The target is a ubiquitin-like domain-containing protein from Micrococcales.

Target sequence: MPDRHIDISLEFNGQQLDLRVPTAVTLLRLSELIGTVLAQRGIRMPPRWRLRLKDKALALGDYDVIDDFPVGDGDVFQVVSAAD

Starting nanobody binder, numbered sequentially along the chain: EVQLVESGGGVVQPGRSLRLSCAASGFKQDDYVISWVRQAPGKGLEWIGDIIEGSLVYYNPSLKSLVTISRDDSTNTLYLQMNSLRAEDTAIYYCAKPDPNIENSDDLWGKGTLVTVSS

A model of the two together, with the target as the first chain:
Amino acid sequence: MPDRHIDISLEFNGQQLDLRVPTAVTLLRLSELIGTVLAQRGIRMPPRWRLRLKDKALALGDYDVIDDFPVGDGDVFQVVSAAD
Amino acid sequence: EVQLVESGGGVVQPGRSLRLSCAASGFKQDDYVISWVRQAPGKGLEWIGDIIEGSLVYYNPSLKSLVTISRDDSTNTLYLQMNSLRAEDTAIYYCAKPDPNIENSDDLWGKGTLVTVSS
């Protein structure tokens, strides 16, 4: 099984959170993992949210696998509320 | 039953690196989080980072530049890699499975492994 990981920042509520993430997962699965691990630290995501790459002309959908795209170390993901 | 055993501690010189291991057994369920935590002499617990089954890690921002947390799926072993060690990194290092629903005093913690960074 491919097991590539990248070091990224998650931008949320004006803060940047330091994550190491697997890339052999869909964007949706990545979102689920992020939500679960941050809940351990009392950080709650909006009721309906998704991830978006910052400063890249690259739009991933929920079922896109991260490893298929040019996403790497140092990239920043933003938490975007679907209510907006 | 969940069991966690840390190893790899010892005496190291400042500026050196050290990799700690956490052998985990009994983990076979949904997404669960394992934490690395340390306690320096006379200090409280300091959270280092959390890892979830999918190998996603969330780091304490104060320690992110010093540590890397990883997992070997084939052996179900978690690692804490520490670089450029300093005297202030002297501590007992634990891996733990927090369970906010059930208890507080149950042995969801390993016994710890001592790291001493000699001056």

Every structure and outcome here is a computed prediction, and none has been confirmed by experiment.

## Mutant 1: two aromatic substitutions

Q: In the binder's CDR2, Asp50 forms a salt bridge with target Arg41, while Tyr58 lies against target Leu17, Leu19, Val37, Leu38, Arg41 and Ile43. With the starting design as the reference, what do p.Asp50Tyr and p.Tyr58Trp do?

A: They are predicted to be severely damaging. No reliable pose emerges. Losing the charge pair and crowding Arg41 with larger rings are both plausible causes.

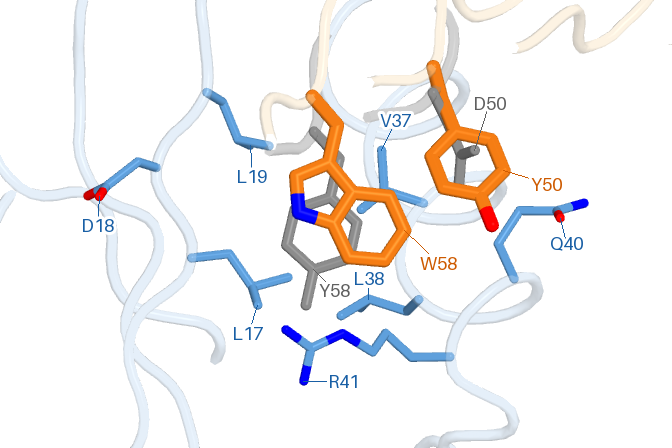
Binder edits p.Asp50Tyr and p.Tyr58Trp near target Leu19, Val37 and Arg41, with old side chains gray, new ones orange and target residues blue. The close-ups each come from a single predicted structure, whose polar contacts are dashed; the text counts only contacts that most of the models share.

## Mutant 2: positions 54 and 58

Q: Binder Gly54 only grazes target Pro22, and Tyr58 covers the largely nonpolar patch beside target Arg41. How do p.Gly54Met and p.Tyr58Arg fare?

A: Predicted affinity is far lower, and the binder's placement is uncertain. Arginine may be repelled by target Arg41, though methionine could also strain the loop.

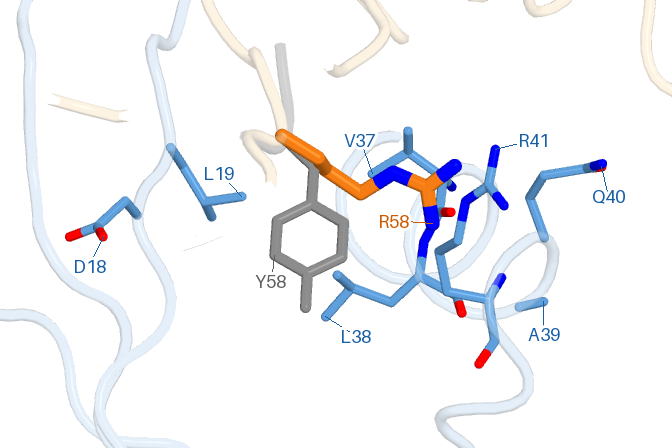
Binder p.Tyr58Arg, overlaid on the reference pose near target Leu19, Leu38 and Arg41.

## Mutant 3: two added acids

Q: Binder Val33, in CDR1, touches target Val37 and Gln40, while Ser55 rests on target His5 and makes a backbone hydrogen bond to it. What follows from p.Val33Glu with p.Ser55Asp?

A: The pair is predicted to destabilize the complex greatly. There is no dependable structure to inspect, but partly burying either new charge could be costly.

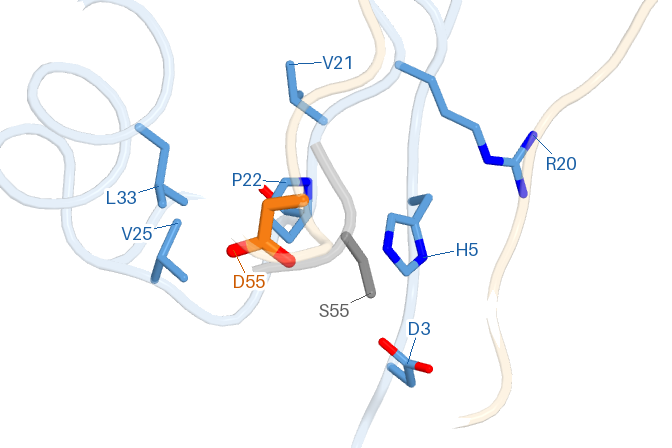
Binder p.Ser55Asp, overlaid on the reference pose near target Asp3, His5 and Pro22.

## Mutant 4: positions 50 and 52

Q: Binder Asp50 pairs with target Arg41, and Ile52 leans on target Leu33 and Thr36. What happens with p.Asp50Glu and p.Ile52Thr?

A: They are predicted to be very harmful, leaving no convincing pose. Glutamate keeps the charge, so its extra length may matter, or threonine may suit the target helix poorly.

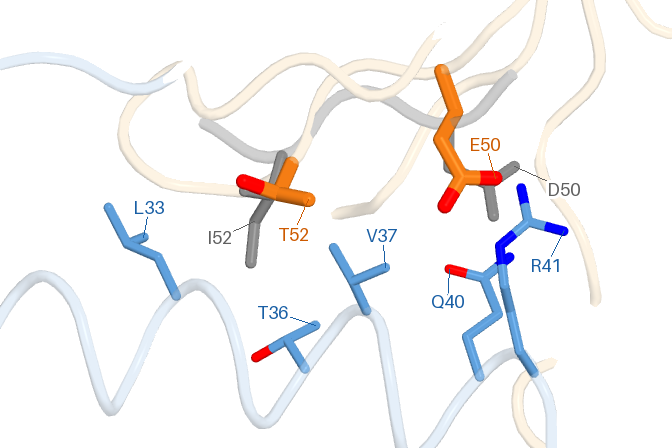
Binder p.Asp50Glu and p.Ile52Thr beside target Leu33, Thr36 and Arg41.

## Mutant 5: glutamate and histidine

Q: Binder Asp50 and Tyr58 both meet target Arg41, one by charge and one by packing. What if p.Asp50Glu comes with p.Tyr58His?

A: Predicted affinity is again much lower, and the new contacts cannot be trusted. The recurrence casts suspicion on glutamate, but histidine may also be too polar for the nearby target leucines.

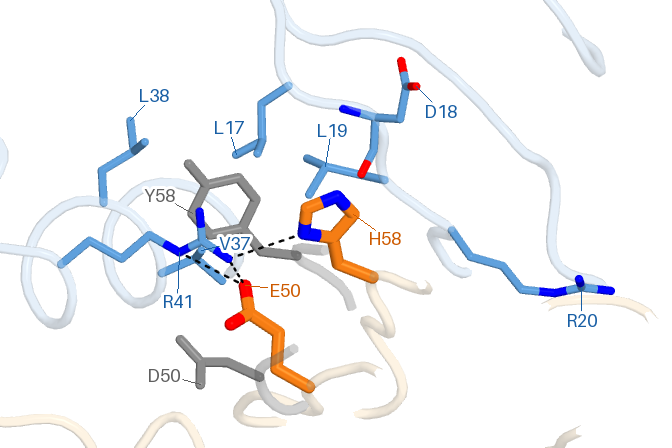
Binder p.Asp50Glu and p.Tyr58His near target Leu19, Leu38 and Arg41.

## Mutant 6: leucine and methionine

Q: Binder Tyr58 spans the target's nonpolar patch, and Pro98, in CDR3, touches target Gln40. What do p.Tyr58Leu and p.Pro98Met bring?

A: They are predicted to be tolerated, with little change, so the starting design remains the reference. Leu58 keeps target Leu19, Val37 and Leu38, while Met98 just brushes Gln40. Binder Asp50 gains contact with target Val37, and binder Ser35 loses its hydrogen bond to target Arg41. An aromatic ring at 58 appears dispensable.

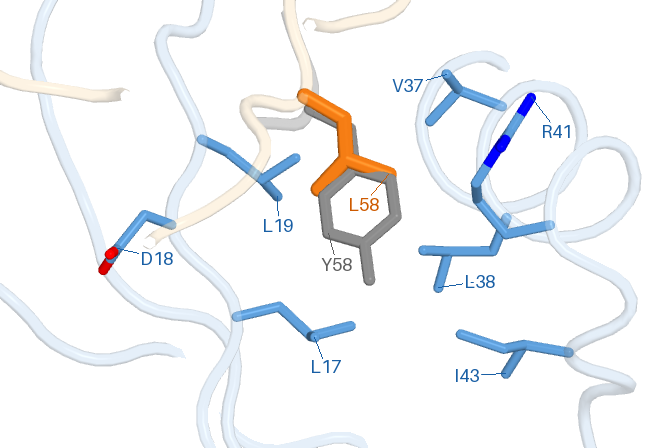
Binder p.Tyr58Leu among target Leu19, Val37, Leu38 and Arg41.

## Mutant 7: positions 103 and 106

Q: Neither Glu103 nor Asp106 in the binder's CDR3 contacts the target consistently. What comes of p.Glu103Pro and p.Asp106Tyr?

A: The pair is predicted to be advantageous, and this mutant becomes the reference. Pro103 meets target Gly42, and Tyr106 hydrogen-bonds to target Arg41. Binder Asn104 adds a backbone-to-backbone hydrogen bond with target Gln40 and another bond to Arg41. Engaging the end of the helix probably outweighs the losses, which include binder Asp31's salt bridge to target Arg29 and binder Tyr59's backbone bond to target Asp18.

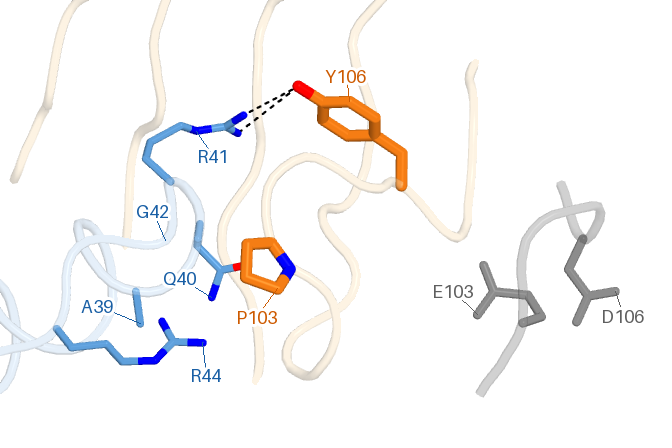
Binder p.Glu103Pro and p.Asp106Tyr near target Gln40, Arg41 and Gly42, with the old binder overlaid on the new pose.

## Mutant 8: threonine and arginine

Q: Binder Ile52 touches target Leu33 and Thr36, while Leu56 nestles among target Val21, Pro22, Leu33, Ile34 and Val37. How does the complex respond to p.Ile52Thr and p.Leu56Arg?

A: These edits are predicted to destabilize it severely, and no clear binding mode remains. A charge in that nonpolar pocket is a likely cause, although threonine may contribute.

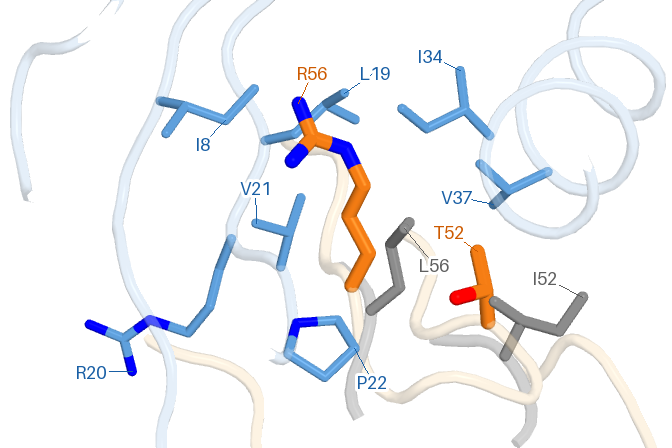
Binder p.Ile52Thr and p.Leu56Arg, overlaid on the reference pose near target Val21, Pro22, Ile34 and Val37.

## Mutant 9: positions 58 and 98

Q: Binder Tyr58 now contacts target Leu19, Val37, Leu38, Arg41 and Ile43, and Pro98 still meets target Gln40. What do p.Tyr58Leu and p.Pro98Met do in this background?

A: Predicted affinity is higher, and both edits join the reference. Leu58 holds target Leu19, Val37 and Leu38, while Met98 reaches both Gln40 and Arg41. Binder Tyr59 regains its backbone bond to target Asp18, although binder Pro103 leaves target Gly42. Since the same pair makes little difference in mutant 6, the edited CDR3 may help seat the methionine.

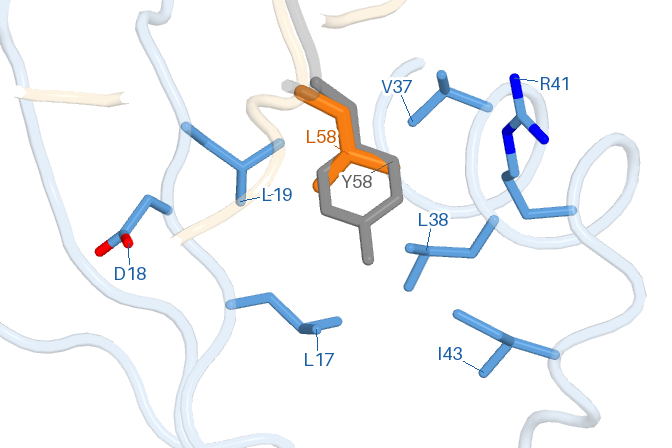
Binder p.Tyr58Leu facing target Leu19, Val37 and Leu38.

## Mutant 10: positions 28 and 52

Q: Binder Lys28, in CDR1, has no lasting target contact, and Ile52 now lies against target Thr36 and Val37. What is the effect of p.Lys28Leu with p.Ile52Gly?

A: It is predicted to be helpful, and both edits are carried forward. Leu28 makes no consistent contact and Gly52 only skims target Val37, but binder Val33 and Leu56 recover contacts with target Val37 and Ile34, respectively. Removing a side chain may let its neighbors settle, though neither edit is tested alone.

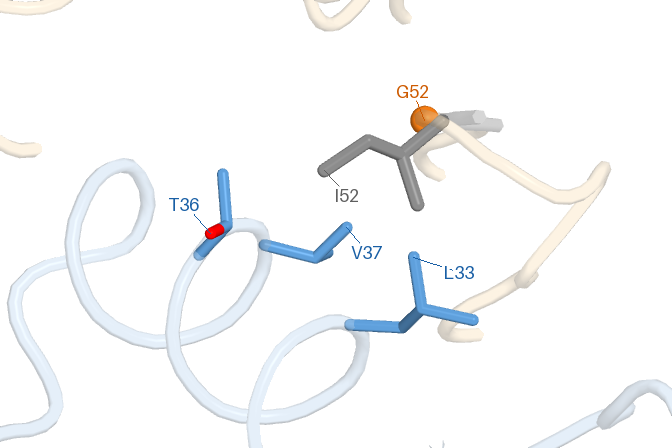
Binder p.Ile52Gly opposite target Leu33, Thr36 and Val37.

## Mutant 11: histidine and serine

Q: Binder Val57 rests on target Arg20 and pairs with its backbone, while Met98 touches target Gln40 and Arg41. Where do p.Val57His and p.Met98Ser lead?

A: Predicted affinity is far lower. His57 preserves the Arg20 contacts, but Ser98 reaches only Gln40, and binder Ser35 loses its bond to Arg41. Reduced support for that target arginine is a plausible reason, without clearing histidine.

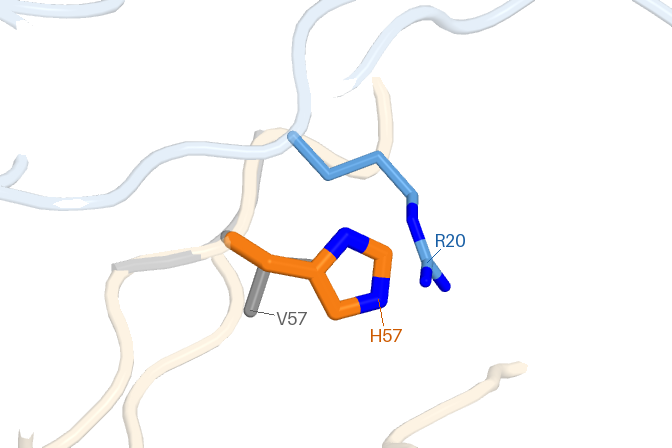
Binder p.Val57His beside target Arg20.

## Mutant 12: threonine and asparagine

Q: Binder Val33 contacts target Val37 and Gln40, and Asp50 bridges to target Arg41. How do the similarly shaped replacements p.Val33Thr and p.Asp50Asn compare?

A: They are predicted to be highly damaging. Thr33 hydrogen-bonds to target Gln40 but leaves Val37, and Asn50 hardly reaches target Arg41. Binder Ser35 and Met98 also lose that arginine, suggesting that aspartate's charge holds it in place for several partners.

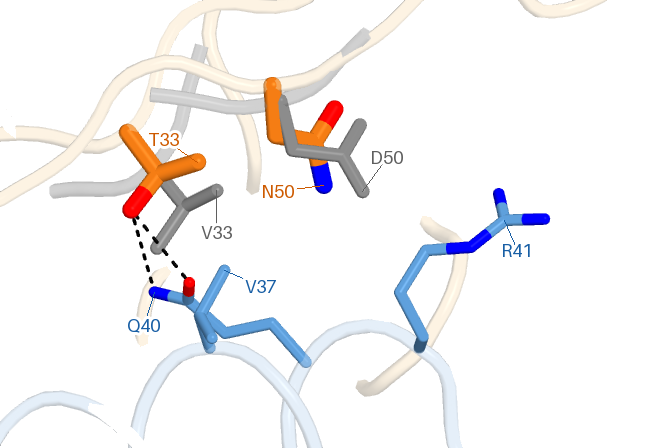
Binder p.Val33Thr and p.Asp50Asn near target Val37, Gln40 and Arg41.

## Mutant 13: positions 99 and 104

Q: Binder Asp99 grazes target Gln40, while Asn104 bonds to the backbones of target Gln40 and Arg41 and rests against the latter. What about p.Asp99Gly with p.Asn104Gln?

A: The combination is predicted to be harmful. Both positions keep their contacts, so these offer little explanation. Binder Met98 does lose target Arg41, perhaps because the loop shifts or loosens.

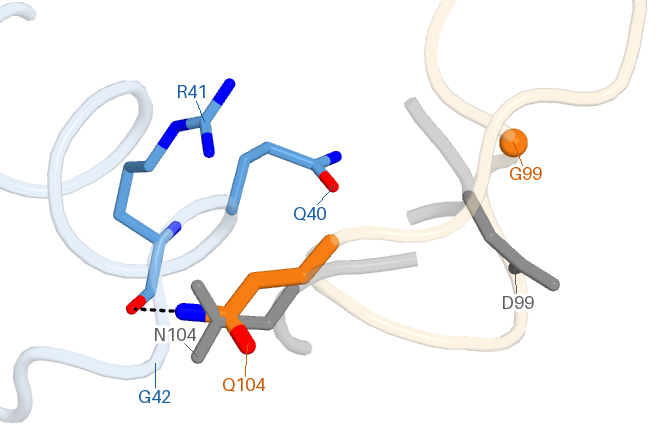
Binder p.Asp99Gly and p.Asn104Gln by target Gln40, Arg41 and Gly42.

## Mutant 14: valine and leucine

Q: Binder Gly52 and Asp99 make only glancing contact with target Val37 and Gln40, respectively. What results from p.Gly52Val and p.Asp99Leu?

A: Predicted affinity is lower. Val52 merely skims target Leu33, Thr36 and Val37, and Leu99 brushes Gln40. Binder Val33 loses target Val37, and binder Asn104 loses its bond to the backbone of target Arg41. The new side chains may displace their neighbors while adding little themselves.

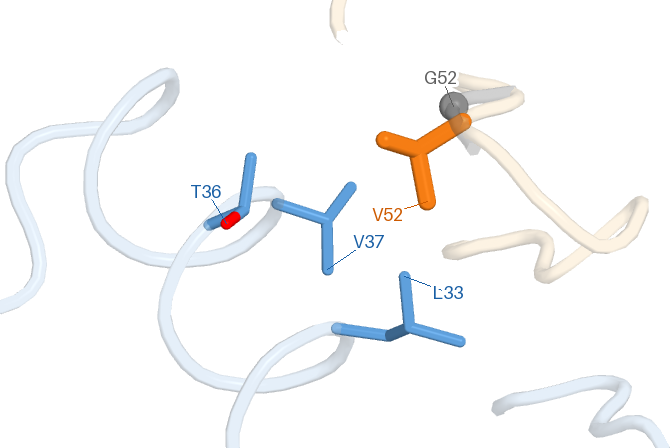
Binder p.Gly52Val opposite target Leu33, Thr36 and Val37.

## Mutant 15: alanine and tyrosine

Q: Binder Gly54 now makes a backbone hydrogen bond to target His5, and Leu56 fills its nonpolar pocket. How do p.Gly54Ala and p.Leu56Tyr fare?

A: They are predicted to destabilize the complex strongly. Ala54 keeps the bond and adds target Pro22, but Tyr56 retains only target Leu33 and Val37, losing Val21, Pro22 and Ile34. Binder Leu58 also loses target Leu38. The ring probably fits the pocket poorly.

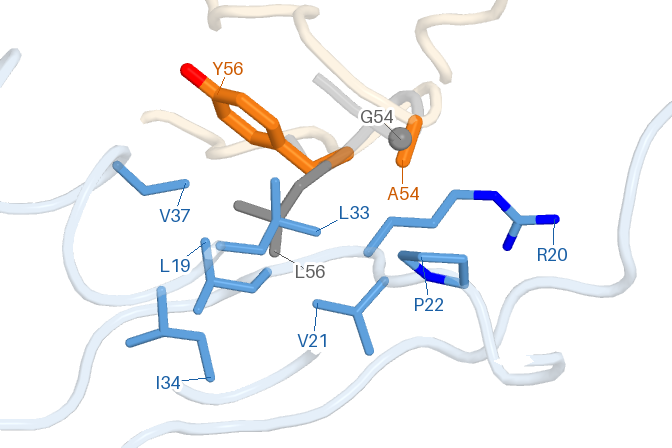
Binder p.Gly54Ala and p.Leu56Tyr near target Val21, Pro22, Leu33 and Val37.

## Mutant 16: glutamine and aspartate

Q: Binder Gly52 lightly touches target Val37, which also lines the pocket holding binder Leu56. What do p.Gly52Gln and p.Leu56Asp do?

A: They are predicted to be very damaging, with no trustworthy pose. Aspartate would likely shed water without finding a charged partner in the pocket, and glutamine may add crowding.

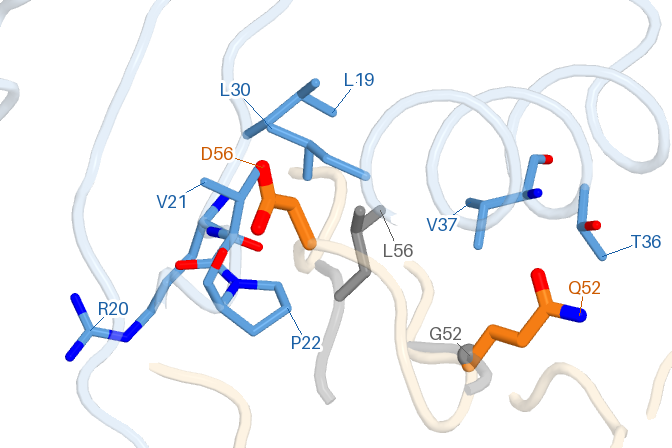
Binder p.Gly52Gln and p.Leu56Asp, overlaid on the reference pose near target Val21, Pro22, Thr36 and Val37.

## Mutant 17: isoleucine and asparagine

Q: Binder Val33 sits against target Val37 and Gln40, and Asp50 pairs with target Arg41. What happens when p.Val33Ile accompanies p.Asp50Asn?

A: Predicted affinity is lower. Ile33 adds contact with target Thr36, but the salt bridge disappears, and binder Ser35, Met98 and Tyr106 all lose their interactions with target Arg41. The drop is smaller than in mutant 12, suggesting that isoleucine suits position 33 better than threonine does.

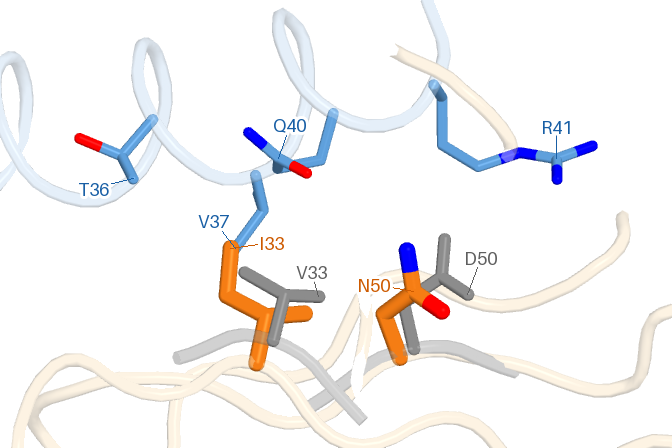
Binder p.Val33Ile and p.Asp50Asn near target Thr36, Val37, Gln40 and Arg41.

## What this target wants

Mutant 10 is the best design overall, with predicted affinity far higher than the start's. It carries p.Lys28Leu, p.Ile52Gly, p.Tyr58Leu, p.Pro98Met, p.Glu103Pro and p.Asp106Tyr.

Its sequence: EVQLVESGGGVVQPGRSLRLSCAASGFLQDDYVISWVRQAPGKGLEWIGDIGEGSLVLYNPSLKSLVTISRDDSTNTLYLQMNSLRAEDTAIYYCAKMDPNIPNSYDLWGKGTLVTVSS

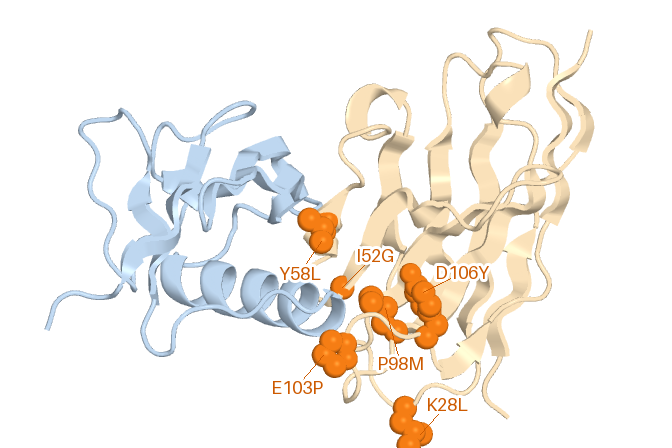
The whole final complex, with the target pale blue, the binder pale orange and side chains that differ from the start as orange spheres.

The predictions favor a binder that surrounds target Arg41. Binder Asp50 supplies a short acidic partner, Ser35 and Tyr106 offer hydrogen bonds, and Trp47 and the long Met98 provide packing. Binder Asn104 holds the target backbone at the end of the same helix.

They also favor aliphatic side chains on the nonpolar surface between the target's helix and strand: leucine at binder positions 56 and 58, with valine at 33 and room left by glycine at 52. Along the strand, binder Val57 and Tyr59 pair with the backbones of target Arg20 and Asp18, and binder Lys64 forms a salt bridge to Asp18.

Because edits come in pairs, advice on any single position is an inference. Within that limit, the predictions disfavor replacing binder Asp50, even with glutamate or asparagine, and putting a charge or tyrosine at 56. They likewise argue against tryptophan, histidine or arginine at 58, polar residues at 33 and serine at 98.